Design review of a nanobody against a Francisella death-on-curing family toxin

The target is a death-on-curing family toxin from a type II toxin-antitoxin system of Francisella, and the sequence may cover only one domain of it.

Target sequence: MILELIKTFSYTWFSLQSYDEQKFPKTDTTSDIDISIKNLYQDLQQLKADLINKKEANPLFAQEKSKGNLESIVNNVFQNVFGQELYPSVEEKSAHLLYFIIKNHPFNDGNKRSGAFAFIWLLQKF

Starting nanobody, numbered sequentially along the chain: QVQLVETGGGLVQPGGSLRLSCTASGFNFSIKIMTWYRQAPGKQRELVAVITPDADKTNYTDSVRGRFTISRDNTKNMVYLQMNSLKPEDTAVYYCNVLNRNSWGQGTQVTVSS

Every structure described here, and every gain, loss or lack of change in binding, comes from computation rather than measurement.

The first mutant carries I33D in the nanobody's CDR1, and computed binding goes down sharply. I33 lies against the target's N76 and Q79, whereas with aspartate the complex cannot be modelled reliably. Although both target residues are polar, the likely need here is a nonpolar surface to lie against them, and a charged group would be costly to bury. The starting design remains the incumbent.

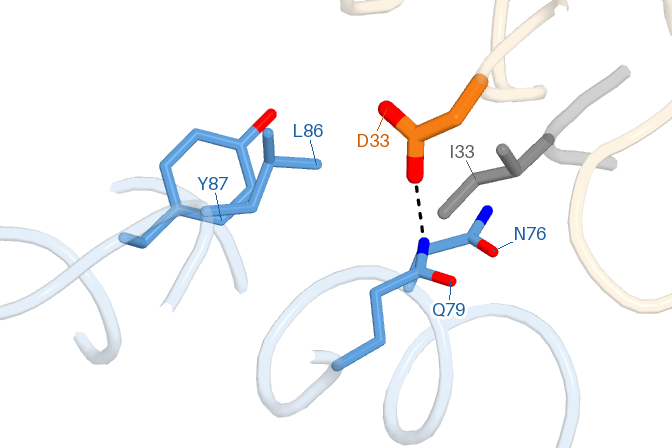
The I33D edit near the target's N76, Q79, L86 and Y87, with the old side chain in gray, the new one in orange and target residues in blue. Here and below, any dashes link polar atoms that lie close in one sampled model; some don't hold up in repeat predictions, and the text doesn't count them.

S30R in CDR1 comes together with L99I in CDR3, and predicted binding is improved. Arginine only grazes the target's N104, as serine did, and isoleucine rests on the target's Q79, as leucine did. The branching of isoleucine may hold the loop in a better shape, but the contacts do not explain the gain and neither edit can be credited alone. Both are carried forward in the new incumbent.

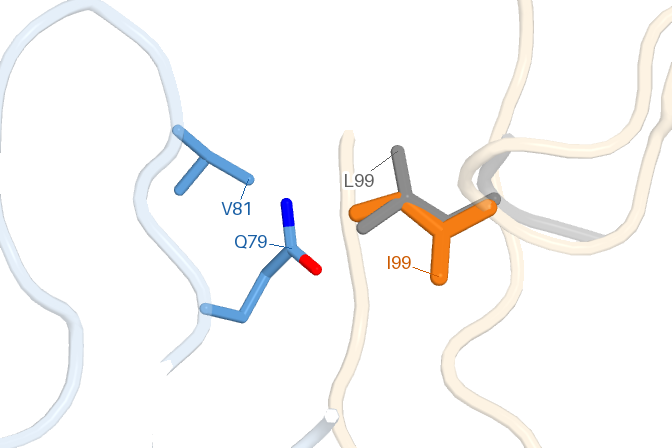
The L99I edit beside the target's Q79 and V81.

With I99A, the nanobody is predicted to bind much more weakly. The incumbent's I99 leans on Q79 in a target loop, and the alanine mutant has no dependable bound structure. Since both leucine and isoleucine make this contact, the position probably needs a sizeable aliphatic side chain, and a lone methyl group falls short. I99 stays.

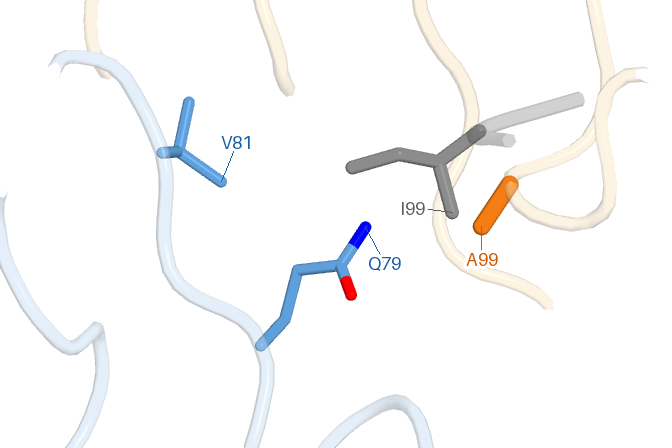
The I99A edit with the target's Q79 and V81.

Pairing I31L in CDR1 with D56G in CDR2 leaves predicted binding essentially unchanged. Leucine keeps isoleucine's contacts with the target's N69 and N104 and its backbone hydrogen bond to N76, losing only the contact with S72. Glycine gives up the aspartate's hydrogen bond to the target's Y87. Nearby, the nanobody's D54 loses its hydrogen bond to the target's Y99 and gains contact with F100. Both edits may be tolerable, or their effects may cancel, and neither is kept.

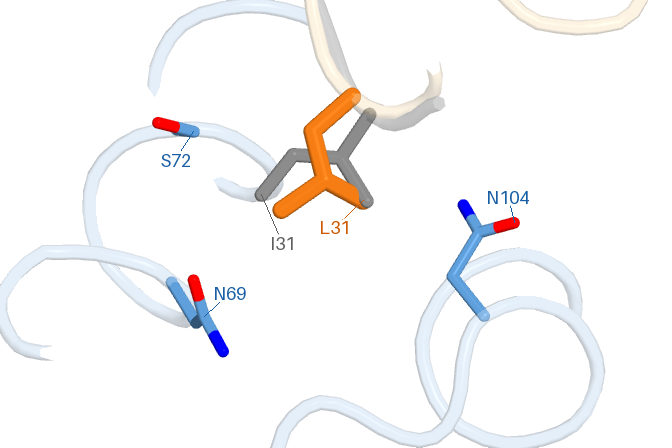
The I31L edit among the target's N69, S72 and N104.

The adjacent CDR1 edits I31P and K32R are predicted to destabilize the complex greatly. Proline retains the backbone hydrogen bond to the target's N76 and the contact with N104, but no longer reaches N69 or S72. Arginine merely brushes the target's S72, to which lysine donated a hydrogen bond. CDR1 thus loosens its hold on this helical surface at two places, and the loss cannot be divided between them. The incumbent stands.

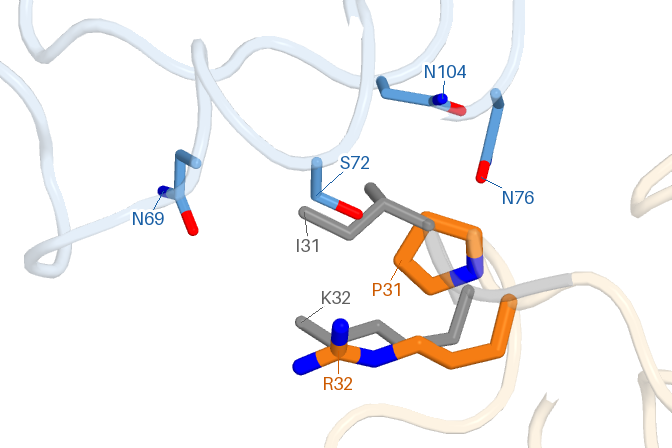
The I31P and K32R edits facing the target's N69, S72, N76 and N104.

For N100H in CDR3, computed binding goes down by a large margin. The nanobody's N100 forms a hydrogen bond with the target's Q79, and histidine keeps such a bond while adding close contact with the same residue. The contacts therefore do not account for the result. The ring may suit the loop less well than a compact amide does, and asparagine is retained.

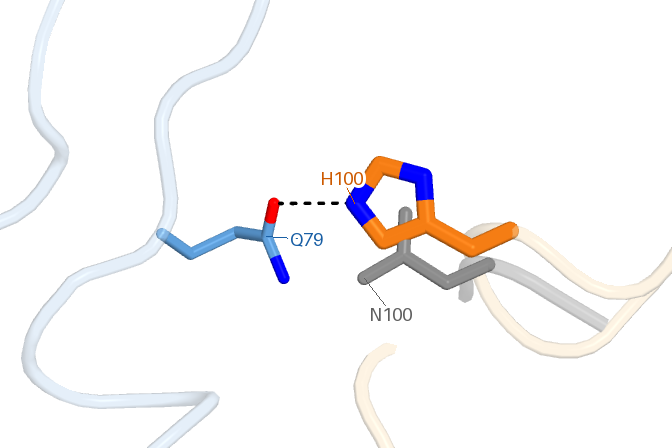
The N100H edit next to the target's Q79.

A mutant with K32N in CDR1 and P53V in CDR2 is predicted to bind more weakly. The shorter asparagine loses lysine's hydrogen bond to the target's S72 and makes only a glancing contact with N76. Valine settles against the target's F100, where proline only skimmed N76. That new hydrophobic contact may be too little to repay the lost bond, or the loop may depend on proline's rigidity. Both edits are dropped.

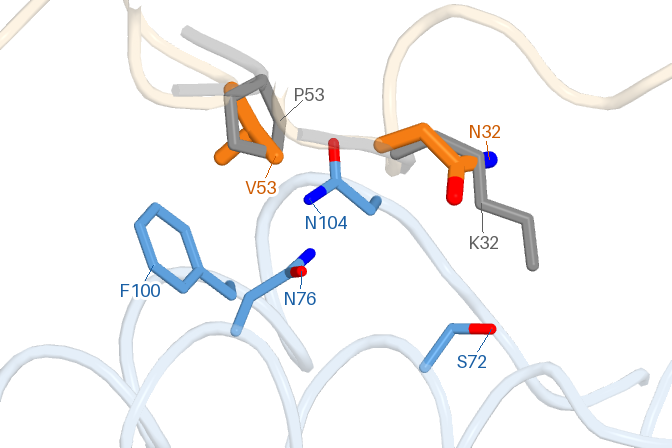
The P53V and K32N edits with the target's S72, N76, F100 and N104.

I33S is tried on its own, and predicted binding is heavily reduced. Isoleucine's contacts with the target's N76 and Q79 give way to a complex with no reliable arrangement. Serine is uncharged, so the charge of aspartate is unlikely to be the whole explanation for the earlier loss. Both replacements remove hydrophobic bulk, which seems the more probable cause. I33 stays in the incumbent.

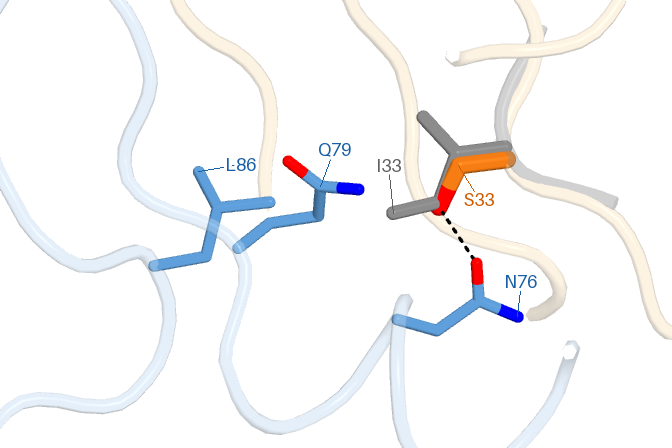
The I33S edit near the target's N76, Q79 and L86.

Two prolines, K57P in CDR2 and N100P in CDR3, send computed binding steeply down. In the incumbent, K57 hydrogen bonds to the backbone of the target's L86, lies along Y87 and forms a salt bridge with E92, while N100 bonds to the target's Q79. The mutant cannot be placed on the target with confidence. Proline offers none of those polar groups and restricts the backbone, so either edit could be responsible. Neither is carried forward.

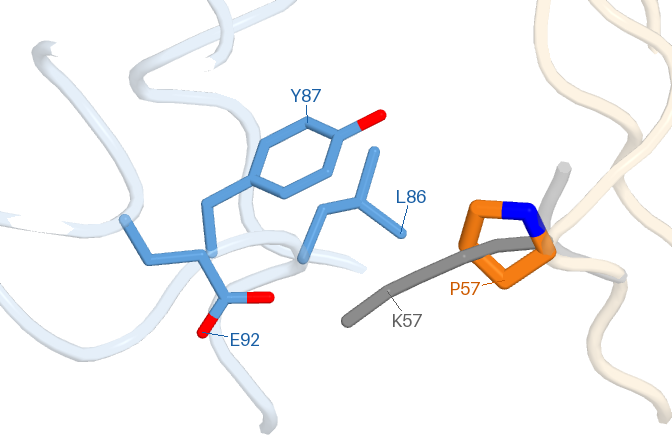
The K57P edit, laid onto the earlier design's pose, with the target's L86, Y87 and E92.

Combining I31V in CDR1 with V50W in CDR2 is predicted to destabilize the complex severely. I31 contacts the target's N69, S72 and N104, and V50 sits against the target's V81, but the mutant yields no trustworthy structure to compare. Valine shortens the reach of one position, while tryptophan may overfill a small hydrophobic contact at the other. This pair does not separate the two possibilities, and the incumbent is kept.

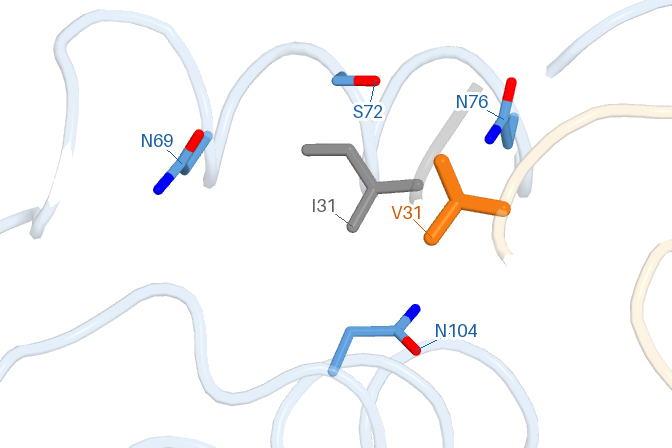
The I31V edit with the target's N69, S72, N76 and N104.

With D56Q in CDR2, the nanobody is predicted to bind more tightly. The aspartate's hydrogen bond to the target's Y87 disappears and glutamine makes no consistent contact of its own, while the nanobody's D54 gains contact with the target's F100. The glycine mutant also gained that contact without improving, so the contacts leave the result largely unexplained. A neutral side chain that keeps some bulk may suit this aromatic neighbourhood. This mutant becomes the incumbent.

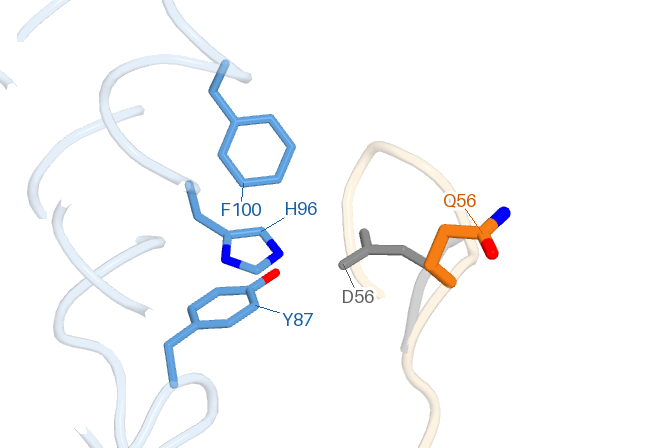
The D56Q edit beside the target's Y87, H96 and F100.

When K32R is paired with P53L, predicted binding is reduced. Arginine again trades lysine's hydrogen bond to the target's S72 for a faint touch. Leucine presses on the target's N76 and F100, more than proline's slight contact with N76. As in the K32N and P53V mutant, extra hydrophobic contact at position 53 accompanies a lost bond at position 32 and a net decline. Neither position is tested alone, and K32 and P53 both stay.

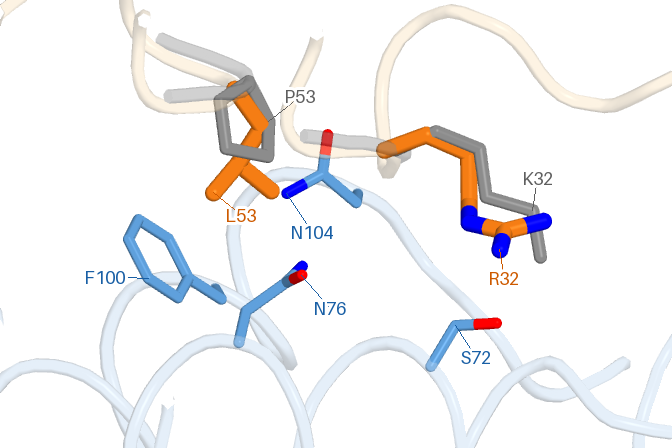
The P53L and K32R edits near the target's S72, N76, F100 and N104.

D54N in CDR2 and N100W in CDR3 together make computed binding go down drastically. The incumbent's D54 rests on the target's Y99 and F100, and its N100 bonds to the target's Q79. No dependable complex emerges for the mutant. Tryptophan may be too bulky, which would agree with the histidine result, but the loss of negative charge near the target's K103 could also contribute. The edits are discarded.

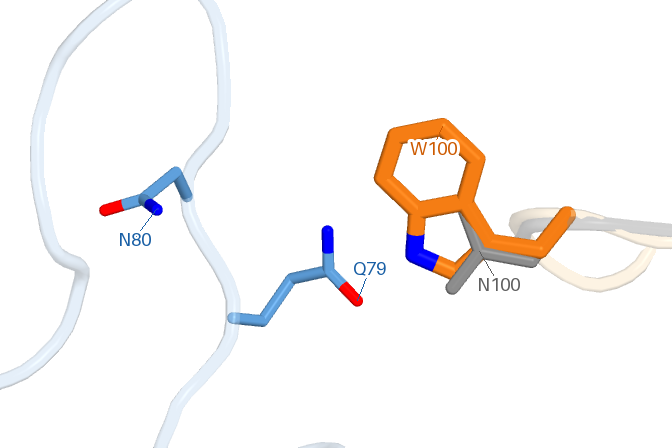
The N100W edit, laid onto the earlier design's pose, with the target's Q79 and N80.

I31V, now by itself, is predicted to bind far more weakly than the incumbent. Valine keeps only the contact with the target's N104, losing N69, S72 and the backbone hydrogen bond to N76. Elsewhere, the nanobody's I33 picks up the target's L86 and its D54 leaves the target's Y99, suggesting that the whole binder shifts. One missing carbon is thus enough for a large loss. Leucine's better showing implies that reach matters more than the branching pattern, and I31 is retained.

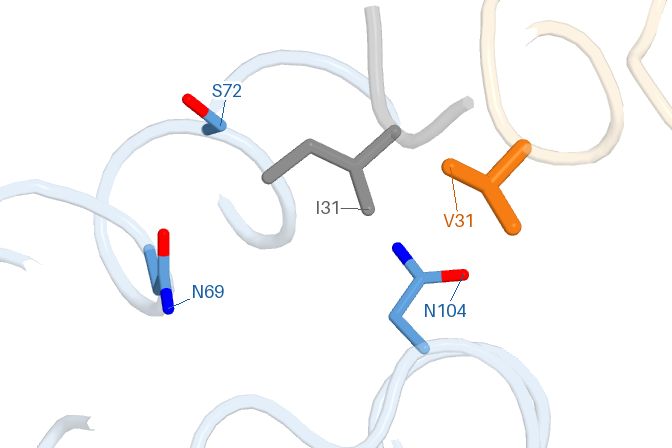
The I31V edit facing the target's N69, S72 and N104.

Predicted binding is greatly reduced by the neighbouring CDR2 edits P53F and D54N. Before the change, P53 just grazes the target's N76 and D54 lies on Y99 and F100, and afterwards the binding geometry is too uncertain to read. Phenylalanine may crowd the helical surface. D54N has now appeared in two large losses, but each time with a bulky aromatic edit, so its own effect is unknown. The incumbent does not change.

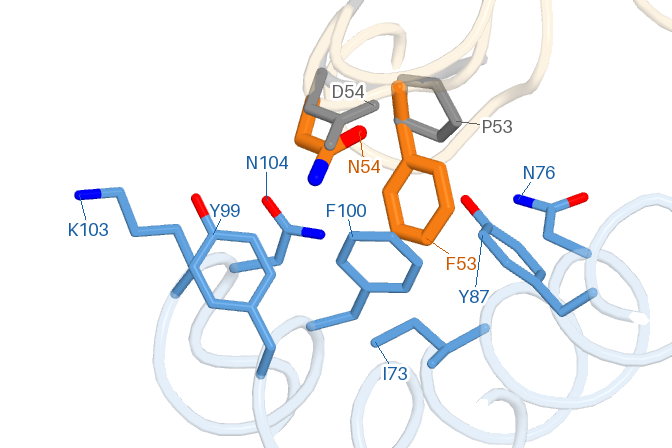
The D54N and P53F edits with the target's I73, N76, Y87, Y99, F100, K103 and N104.

For I31N, computed binding goes down a long way. Isoleucine's contacts with the target's N69, S72 and N104 and its backbone bond to N76 are replaced by no reliable model of the complex. An amide might seem a natural partner for these polar residues. Taken with the leucine, proline and valine mutants, however, the result points to a need for a nonpolar side chain long enough to span them. The edit is not kept.

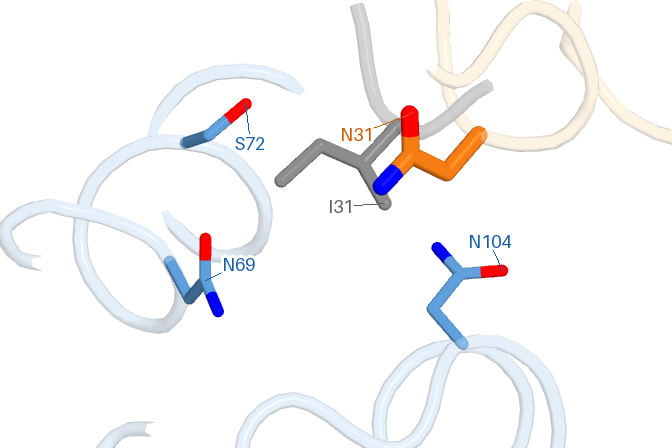
The I31N edit among the target's N69, S72 and N104.

The CDR2 edit D54E is predicted to stabilize the complex. Aspartate touched the target's Y99 and F100, whereas glutamate keeps Y99, lies against K103 and forms a hydrogen bond with N104. Other nanobody residues engage as well: R30 bonds to the backbone of the target's K103, and Q56 both bonds to and rests on the target's Y87. The extra methylene plausibly lets the acid reach a better partner and seats both loops more closely. E54 joins the incumbent.

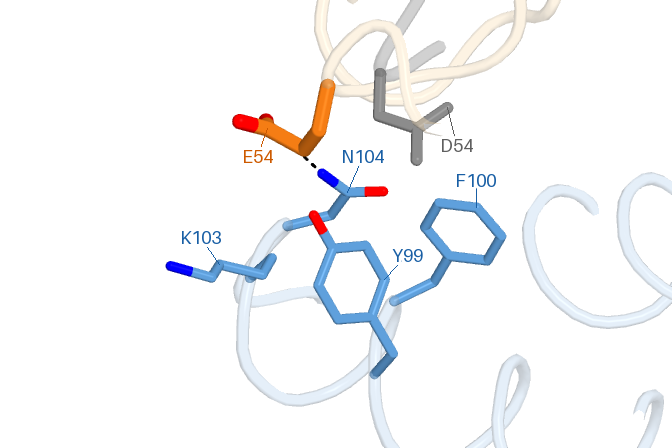
The D54E edit with the target's Y99, F100, K103 and N104.

With I33T, predicted binding is sharply reduced. The isoleucine lies on the target's N76 and Q79, and the threonine mutant, like those with aspartate and serine, has no credible bound structure. Threonine shares isoleucine's branching but is smaller and carries a hydroxyl. Branching alone therefore seems insufficient, and the position probably relies on hydrophobic volume. The incumbent keeps I33.

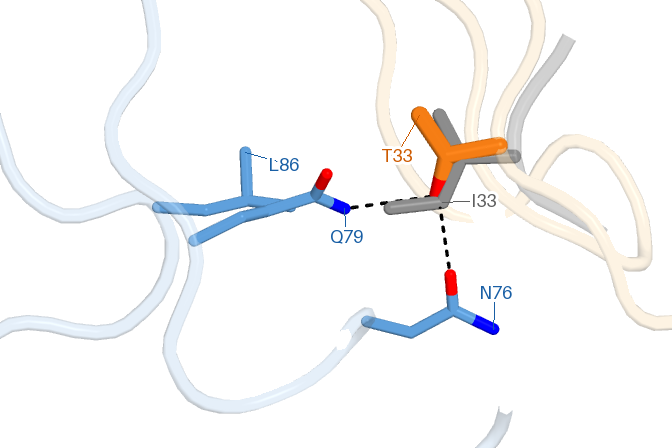
The I33T edit beside the target's N76, Q79 and L86.

The best design overall carries S30R, D54E, D56Q and L99I. It is predicted to bind much more tightly than the starting nanobody, and its interface is modelled with confidence.

Final sequence: QVQLVETGGGLVQPGGSLRLSCTASGFNFRIKIMTWYRQAPGKQRELVAVITPEAQKTNYTDSVRGRFTISRDNTKNMVYLQMNSLKPEDTAVYYCNVINRNSWGQGTQVTVSS

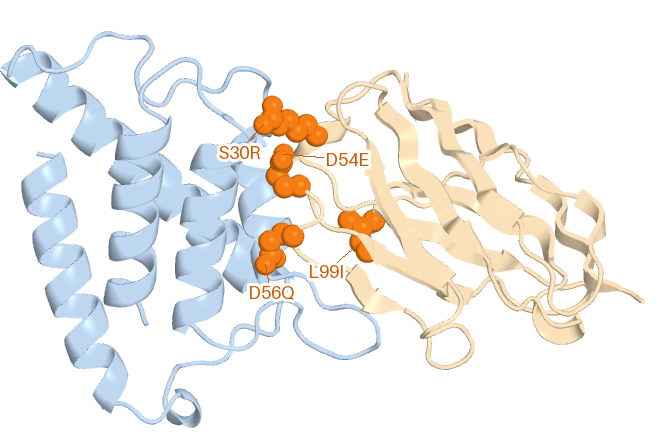
The whole final complex, with the target in pale blue, the nanobody in pale orange and the side chains that differ from the start as orange spheres.

Against this target, the predictions favor substantial aliphatic side chains at three nanobody positions, even though the target residues they meet are polar. I31 spans N69, S72 and N104 while its backbone bonds to N76, I33 covers N76 and Q79, and I99 rests on Q79. Leucine appears tolerable at 31 and 99, but every smaller or more polar replacement tried at these three positions brings a large predicted loss.

Around that core, the predictions favor polar side chains of the right length. The nanobody's E54 reaches the target's K103 and N104, and its neutral Q56 bonds to the target's Y87 and H96 and, in the final model, also lies against Y99 and F100. A compact asparagine at nanobody position 100 is preferred for bonding to Q79. K32, bonded to the target's S72, P53, against its F100, and K57, along its L86 and Y87, are best left in place, although the evidence for each comes only from paired edits. The nanobody's N28 and R30 add hydrogen bonds to the target's N69 and the backbone of K103.

The target's hydrophobic loop residues are covered by the nanobody's V50 on V81, T52 on L86, and L47, N59 and T61 on F82, a patch that remains mostly untested. The predictions discourage trimming the aliphatic core, and every mutant that introduces an aromatic ring or a proline also fares much worse, though usually alongside a second edit. The gains in predicted binding from single edits both come from lengthening a polar CDR2 side chain by one carbon.